The starting design is an 85-residue helical minibinder set against a bacterial transposase, or possibly one domain of it. All the complexes described here are models, and every binding outcome is a prediction drawn from them rather than a measurement.

Target sequence: MTQRPWSKLQREIYDLLTPTINLQIHCTRYPMRSQNGGSTDLPRYWITLDKNVIWDYPKDFIAGNAGVRNFHGETCWYPYLTDICSISDLLREYIDTPKAELLTKQFTSDKWGVVNILRAADRRIGMRRLDQLRRKTHNIAALKIIARRSE

Starting design: SEQEVFDNFIDAIHFLKKNMSGRQYRAFVRRFQRGGMTLEDFRRILRSALAGAGISERSIERMARALAAVHERYQRDVAENQANQ

Structure prediction before any mutation:
């Protein structure tokens, strides 16, 4: 199965987002090297609001809560296996979701809390429905976005 | 140590990617993410994928244990994340 390029997926997502906030979603393969000579590129996703990271996968990737260092000397948390296509598939599912279903559909594949972040930034969700989301979600990144839209 | 787990995990992924087809690797990743994998599952997968690659049984054991440790932590983080949706 051929996957759409990440840049095209980004453009489709950005077309749905309110232009009044600067929200960006990023994906890259982050190089990891063992001290035994093994190496791989592991996927990392992060979301920025006004160039500040508000959501990171793996969680706290740059902050390095475990004190583990990769081969580049960066403090990071555990490298997680995530297939870039799995996150991309979730984004495609969101893009394909009709406006009427945006707040009610259960995105059962969203193990990482991305959907409520997208909902919070979605231009199709007006302030009344945004307040409904604010009351229901515990997602800190989504709440930051809602607060910014309410300014 | 945490560094040893990290190093052995990276080694495991390195060798699996090198010795599996793209389809096999994606199937492994999906299974890993779904949960329910045991240490013996990781041993079996590594022995099968690395048959003839010159990787010692001791190295396979270290890599299997690292995969199991990261798998458990991943599942814990997913559960926490879902509670904070």
């Amino acid at each position: 199965m051929t996957q759409r390029p990440w840049s095209k997926l980004q453009r489709e997502i950005y077309d749905l987002l309110t232009p009044t906030i600067n929200l960006q979603i990023h994906c890259t393969r982050y190089p990891m090297r063992s001290q035994n000579g093994g190496s791989t590129d592991l996927p990392r996703y992060w979301i920025t609001l006004d160039k500040n990271v508000i959501w990171d996968y793996p969680k706290d990737f740059i902050a390095g809560n475990a004190g583990v260092r990769n081969f580049h000397g960066e403090t990071c948390w555990y490298p997680y296996l995530t297939d870039i296509c799995s996150i991309s598939d979730l984004l495609r599912e969101y893009i394909d979701t009709p406006k009427a279903e945006l707040l009610t559909k259960q995105f059962t594949s969203d193990k990482w809390g991305v959907v409520n972040i997208l909902r919070a930034a979605d231009r199709r969700i007006g302030m009344r429905r945004l307040d409904q989301l604010r009351r229901k979600t515990h997602n800190i990144a989504a709440l930051k976005i809602i607060a910014r839209r309410s300014e | 140590s945490e560094q040893e787990v990290f190093d052995n995990f990276i080694d495991a992924i390195h060798f699996l990617k090198k010795n599996m087809s793209g389809r096999q690797y994606r199937a492994f990743v999906r299974r890993f993410q779904r949960g329910g994998m045991t240490l013996e599952d990781f041993r079996r997968i590594l022995r099968s994928a690395l048959a003839g690659a010159g990787i010692s049984e001791r190295s396979i054991e270290r890599m299997a244990r690292a995969l199991a440790a990261v798998h458990e932590r991943y599942q814990r983080d997913v559960a926490e994340n879902q509670a904070n949706q």

The binder's helix 1 lies along the target's strands from Met32 to Asp41. Helix 2 meets a target loop around Leu81, and helix 4 reaches the target's Tyr80, Lys59, Lys111 and Trp112. The binder's tail ends near the target's His138. Each candidate adds one mutation to the working design, the best version so far.

The first candidate, H14D in helix 1, ties with the starting design in silico. His14 rests against the target's Gly38 and hydrogen-bonds to the backbone of Ser39. Aspartate does both and also packs against Ser39, so the interface changes little. The starting design stays in place.

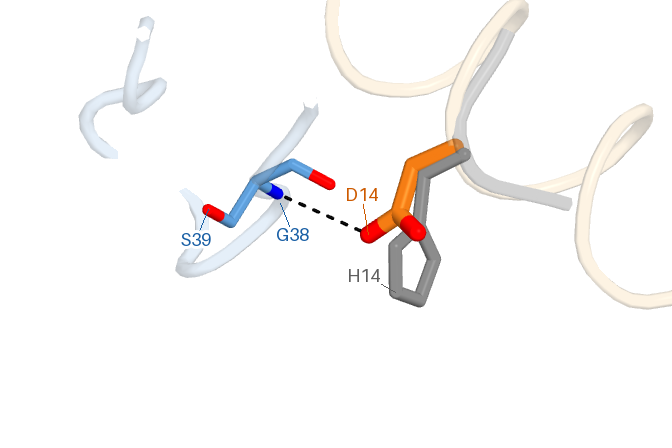
H14D beside the target's Gly38 and Ser39, with the old side chain in gray, the new one in orange and target residues in blue. In every panel, a dashed line is a polar contact in that particular model; some don't hold up in repeat predictions, and the text doesn't count them.

I13V, also in helix 1, outperforms the starting design in silico. Ile13 touches the target's Thr40 and Leu81, while valine, one carbon smaller, touches only Thr40 in this model. Meanwhile, the binder's Lys17 gains a salt bridge to the target's Asp41, and its Val29 meets the target's Thr82. Trimming the side chain may let neighboring residues settle closer. This candidate becomes the working design.

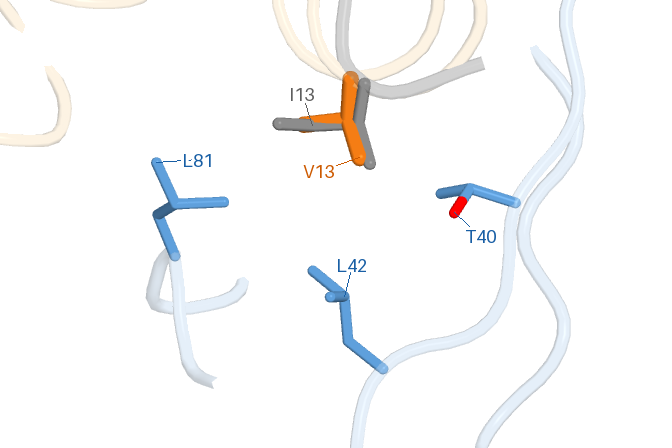
I13V with the target's Thr40, Leu42 and Leu81.

H14D returns, now alongside Val13, and outperforms the working design in silico. Locally, the story repeats: aspartate keeps the Gly38 contact and the Ser39 backbone bond, and adds packing on Ser39. Farther off, the binder's Val70 meets the target's Tyr80, while its Gln3 and Phe6 give up contacts with the target's Arg69, Asn70 and Cys76. The value of this mutation seems to depend on its surroundings, perhaps through a small shift in how the binder sits. The working design now carries both I13V and H14D.

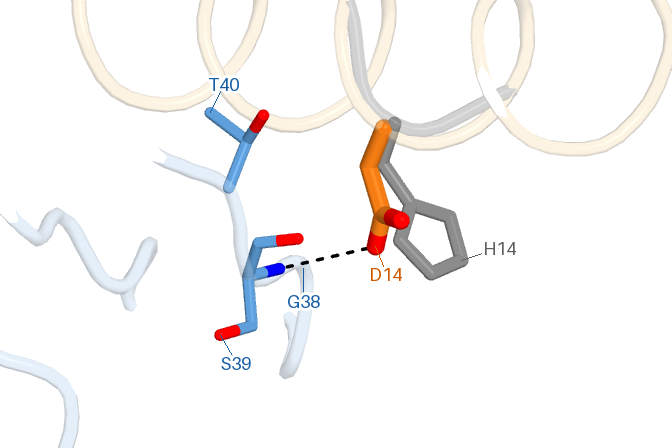
H14D with the target's Gly38, Ser39 and Thr40.

With F32T in helix 2, the candidate underperforms in silico. Phe32 packs against the target's Leu81. Threonine still touches that leucine and adds a hydrogen bond to its backbone, but the binder's Tyr74, Asp77 and Val78 all lose contact with the target's Trp112. The large ring may help support the helices in a way a small polar side chain cannot. Phe32 stays.

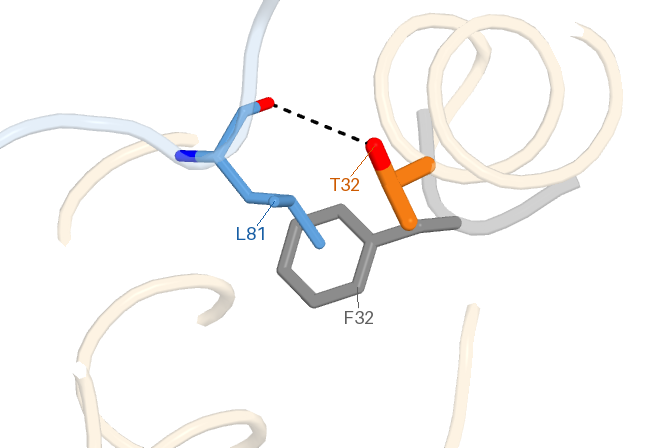
F32T next to the target's Leu81.

R34E reverses a charge in helix 2 and underperforms the working design in silico. Neither arginine nor glutamate makes a lasting contact with the target. The binder's Val29 slips off the target's Asp83 and the tail gains a backbone bond, but these shifts offer no clear explanation. Arg34 is retained.

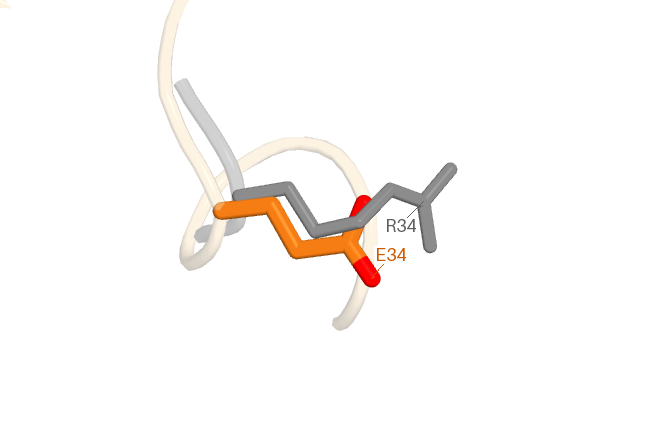
R34E, with no target residue close enough to be drawn.

The next candidate carries V78E in helix 4, and it underperforms in silico. Val78 lies against the target's Lys111 and Trp112, whereas glutamate touches only the lysine and forms no salt bridge with it. The binder's Lys17 also loses its salt bridge to the target's Asp41. A charged group is probably a poor replacement for a nonpolar one beside the tryptophan ring, and the valine remains.

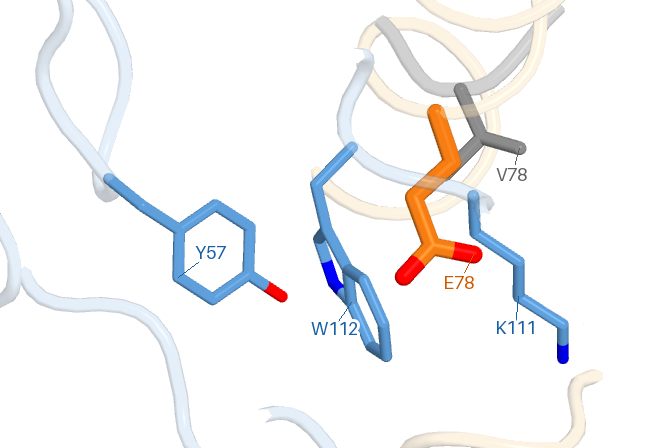
V78E among the target's Tyr57, Lys111 and Trp112.

E2H, at the start of helix 1, underperforms in silico. In the working design, Glu2 hydrogen-bonds to the target's Trp77; histidine instead packs on Tyr78. Some packing is gained nearby, but the binder's Val70 and Arg73 leave the target's Tyr80 and Pro79. The new contacts apparently do not repay those losses, so Glu2 is kept.

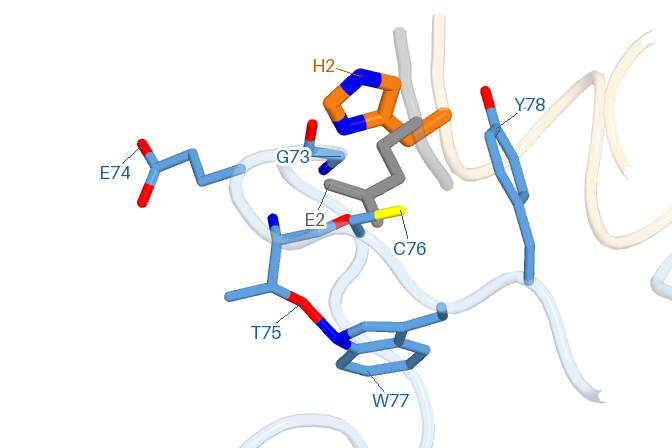
E2H beside the target's Gly73 to Tyr78, a stretch that includes Trp77.

Q33N shortens a helix 2 side chain by one carbon and underperforms by a wide margin in silico. Gln33 hydrogen-bonds to the target's Thr82, Ser86 and the backbone of Leu81. Asparagine makes none of these bonds, leaving only a link from its own backbone to the target's Lys111. Since the amide chemistry is unchanged, reach is the likely problem. The working design keeps its glutamine.

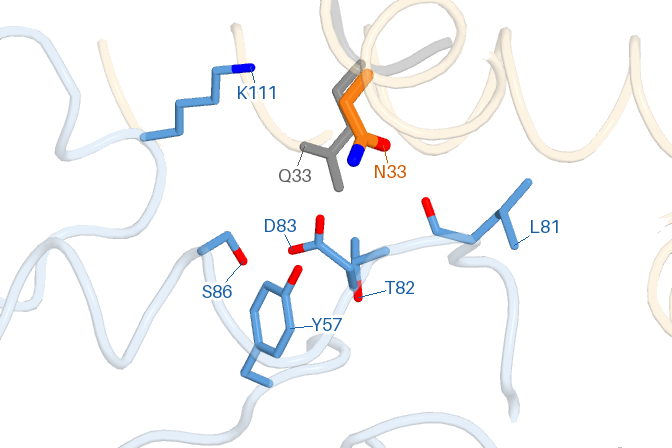
Q33N with target residues including Leu81, Thr82, Ser86 and Lys111.

D77N, in helix 4, heavily underperforms the working design in silico. Asp77 hydrogen-bonds to the target's Tyr80 and packs against both Tyr80 and Trp112. Asparagine is almost the same size yet holds no stable contact, and the binder's Val70 and Tyr74 also come away from those rings. This suggests a role for the carboxylate, a strong hydrogen-bond acceptor. The mutation is dropped.

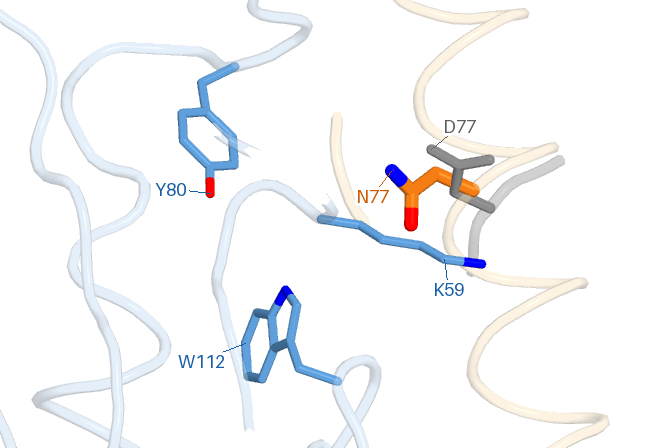
D77N with the target's Lys59, Tyr80 and Trp112.

For R26I in helix 2, the prediction is a candidate that underperforms. Arg26 only grazes the target's Asp83, and isoleucine makes no persistent contact. Losing a weak attraction between opposite charges might matter, though the contacts say too little to be sure. Arg26 stays.

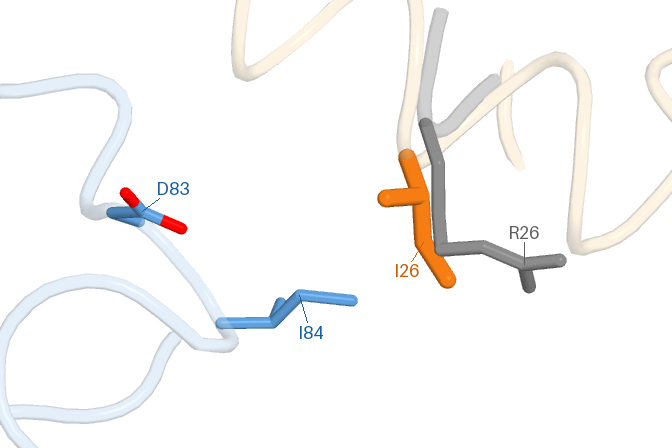
R26I near the target's Asp83 and Ile84.

F32L revisits the helix 2 phenylalanine and underperforms sharply in silico. Leucine touches the target's Ile84 in place of Leu81, and the binder's Gln33 loses its bond to the Leu81 backbone. Together with the threonine result, this suggests that the position needs the size or flat shape of the ring, and that being hydrophobic is not enough. Phe32 is again retained.

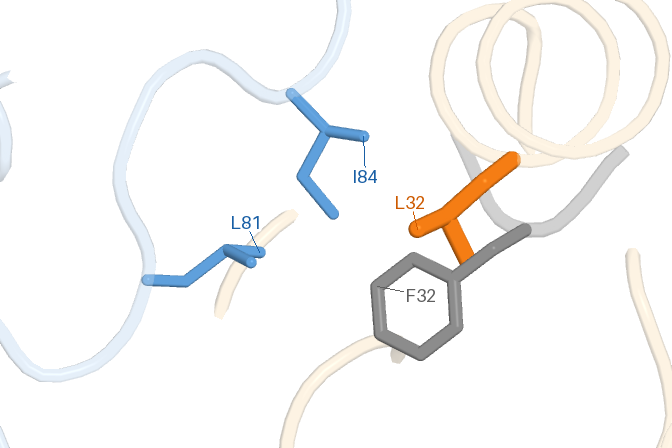
F32L with the target's Leu81 and Ile84.

With I10D in the middle of helix 1, the candidate underperforms severely in silico. Ile10 nestles against the target's Met32, Arg33, Ser34 and Gly38. With aspartate there, the binder cannot be placed on the target with any confidence, so there are no reliable new contacts to compare. Burying a charge in that snug spot would probably be costly. The isoleucine remains.

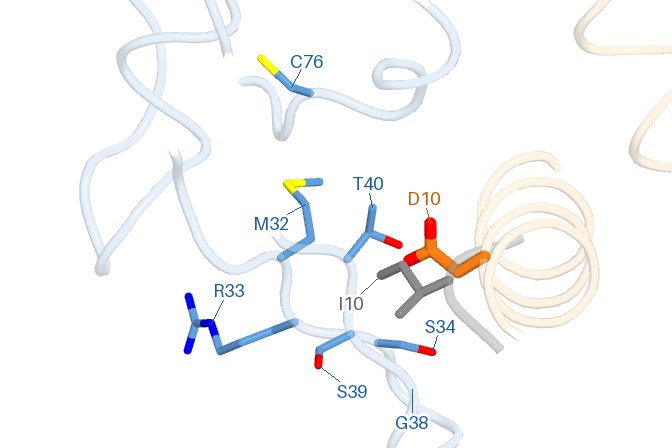
I10D with target residues including Met32, Arg33, Ser34 and Gly38.

D77S puts a small hydroxyl side chain in helix 4 and greatly underperforms in silico. Serine loses the aspartate's contacts with the target's Tyr80 and Trp112 and merely brushes Tyr57. The binder's Tyr74 again leaves Trp112. Neither neutral polar replacement does the job, which strengthens the case for the carboxylate, and Asp77 stays.

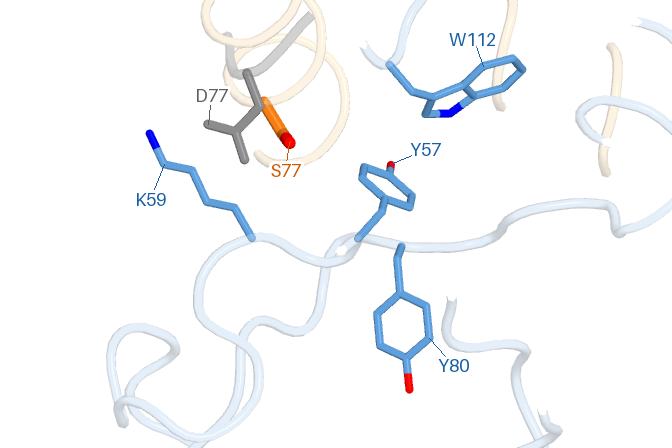
D77S among the target's Tyr57, Lys59, Tyr80 and Trp112.

The candidate with D7L in helix 1 underperforms by a large margin in silico. Asp7 packs on the target's Ser34 and Gln35 and hydrogen-bonds to the Gln35 backbone. Leucine still touches Gln35, but its side chain cannot form that bond, and the binder's Asp14 loses its own bond to the target's Ser39. Asp7 may help hold the helix in register along these strands, and it is kept.

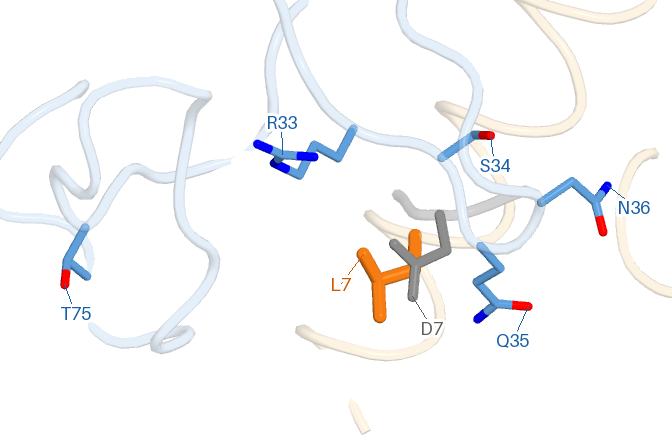
D7L with target residues including Ser34, Gln35 and Asn36.

D7M tries a longer, more flexible side chain at the same spot, and it too strongly underperforms in silico. Methionine packs on the target's Ser34, with no bond to Gln35. The binder's Asp11 and Lys17 lose their bonds to the backbone of the target's Gly38 and Asp41. Both hydrophobic replacements thus disturb bonds farther along helix 1, consistent with an anchoring role for aspartate. The working design is unchanged.

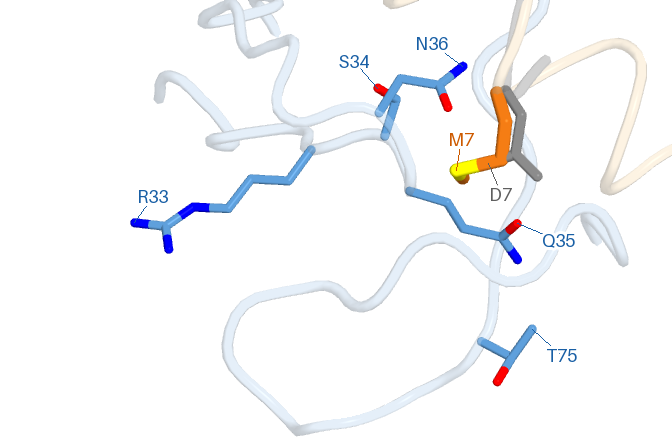
D7M with target residues including Arg33, Ser34 and Gln35.

At the tip of the binder's tail, Q85L underperforms in silico. Gln85 uses its backbone to bond to the target's Thr137 and His138. Leucine packs on Lys111 and Trp112, and its backbone bonds go to Asn116 and Asn139 instead. The hydrophobic side chain may draw the tail into a less favorable position, although the contacts alone do not settle why. Gln85 stays.

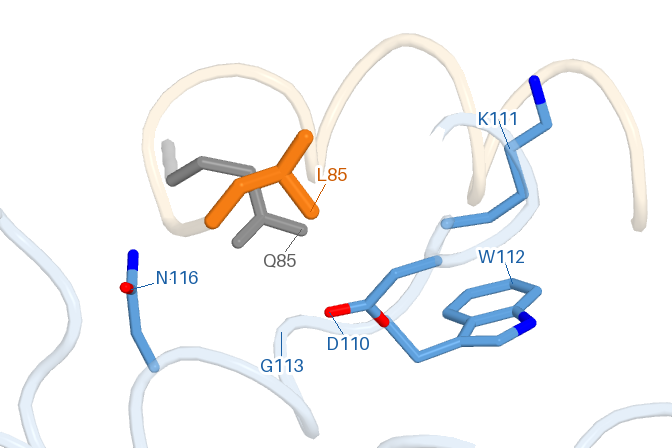
Q85L with target residues including Lys111, Trp112 and Asn116.

K17R keeps a positive charge in helix 1 and underperforms the working design in silico. Lys17, though close to the target's similarly charged Arg29, hydrogen-bonds to Thr40 and the Asp41 backbone and forms a salt bridge with Asp41. Arginine trades these for a bond to the Ser39 backbone. Its broad guanidinium group probably fits less well than lysine's compact amine, and the mutation is set aside.

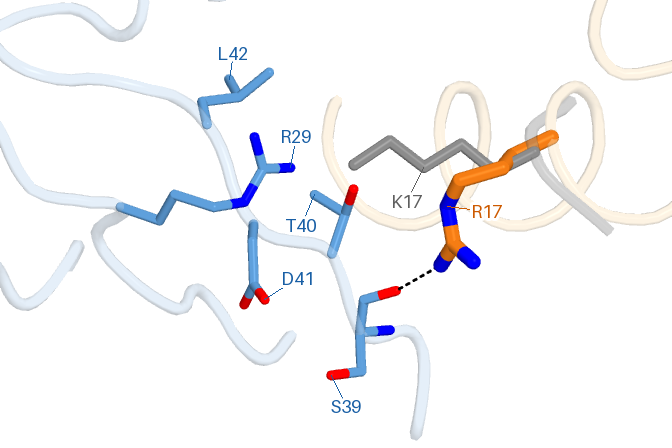
K17R with the target's Arg29, Ser39, Thr40, Asp41 and Leu42.

The best design overall carries I13V and H14D. It far outperforms the starting design in silico, and its interface is predicted with confidence.

Final design: SEQEVFDNFIDAVDFLKKNMSGRQYRAFVRRFQRGGMTLEDFRRILRSALAGAGISERSIERMARALAAVHERYQRDVAENQANQ

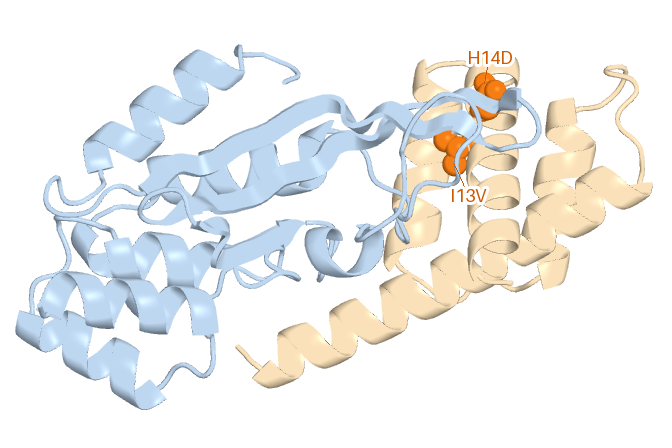
The whole final complex, with the target in pale blue, the binder in pale orange and the side chains that differ from the start as orange spheres.

Along the target's strands, the predictions favor a binder helix with one well-fitted hydrophobic anchor, Ile10, flanked by polar groups that meet the target's backbone. Asp7 bonds to the target's Gln35 and Lys17 to its Thr40 and Asp41. Between them, the compact Val13 is preferred over isoleucine, and with it in place, Asp14 over histidine.

Around the target's Leu81, the models favor the binder's aromatic Phe32 and the full reach of Gln33. At the target's Tyr80 and Trp112, they favor the carboxylate of Asp77 beside the nonpolar Val78. At the edges, the binder's Glu2, Arg26, Arg34 and Gln85 each fare better than the one alternative tried, for less certain reasons.

The changes to avoid, by these predictions, are a negative charge at binder position 10 or 78, a hydrophobic side chain at 7, a neutral one at 77 and loss of the ring at 32. Even close substitutes, such as asparagine for Gln33 or arginine for Lys17, are predicted to cost binding, so this target appears to select for length and shape as well as chemical type.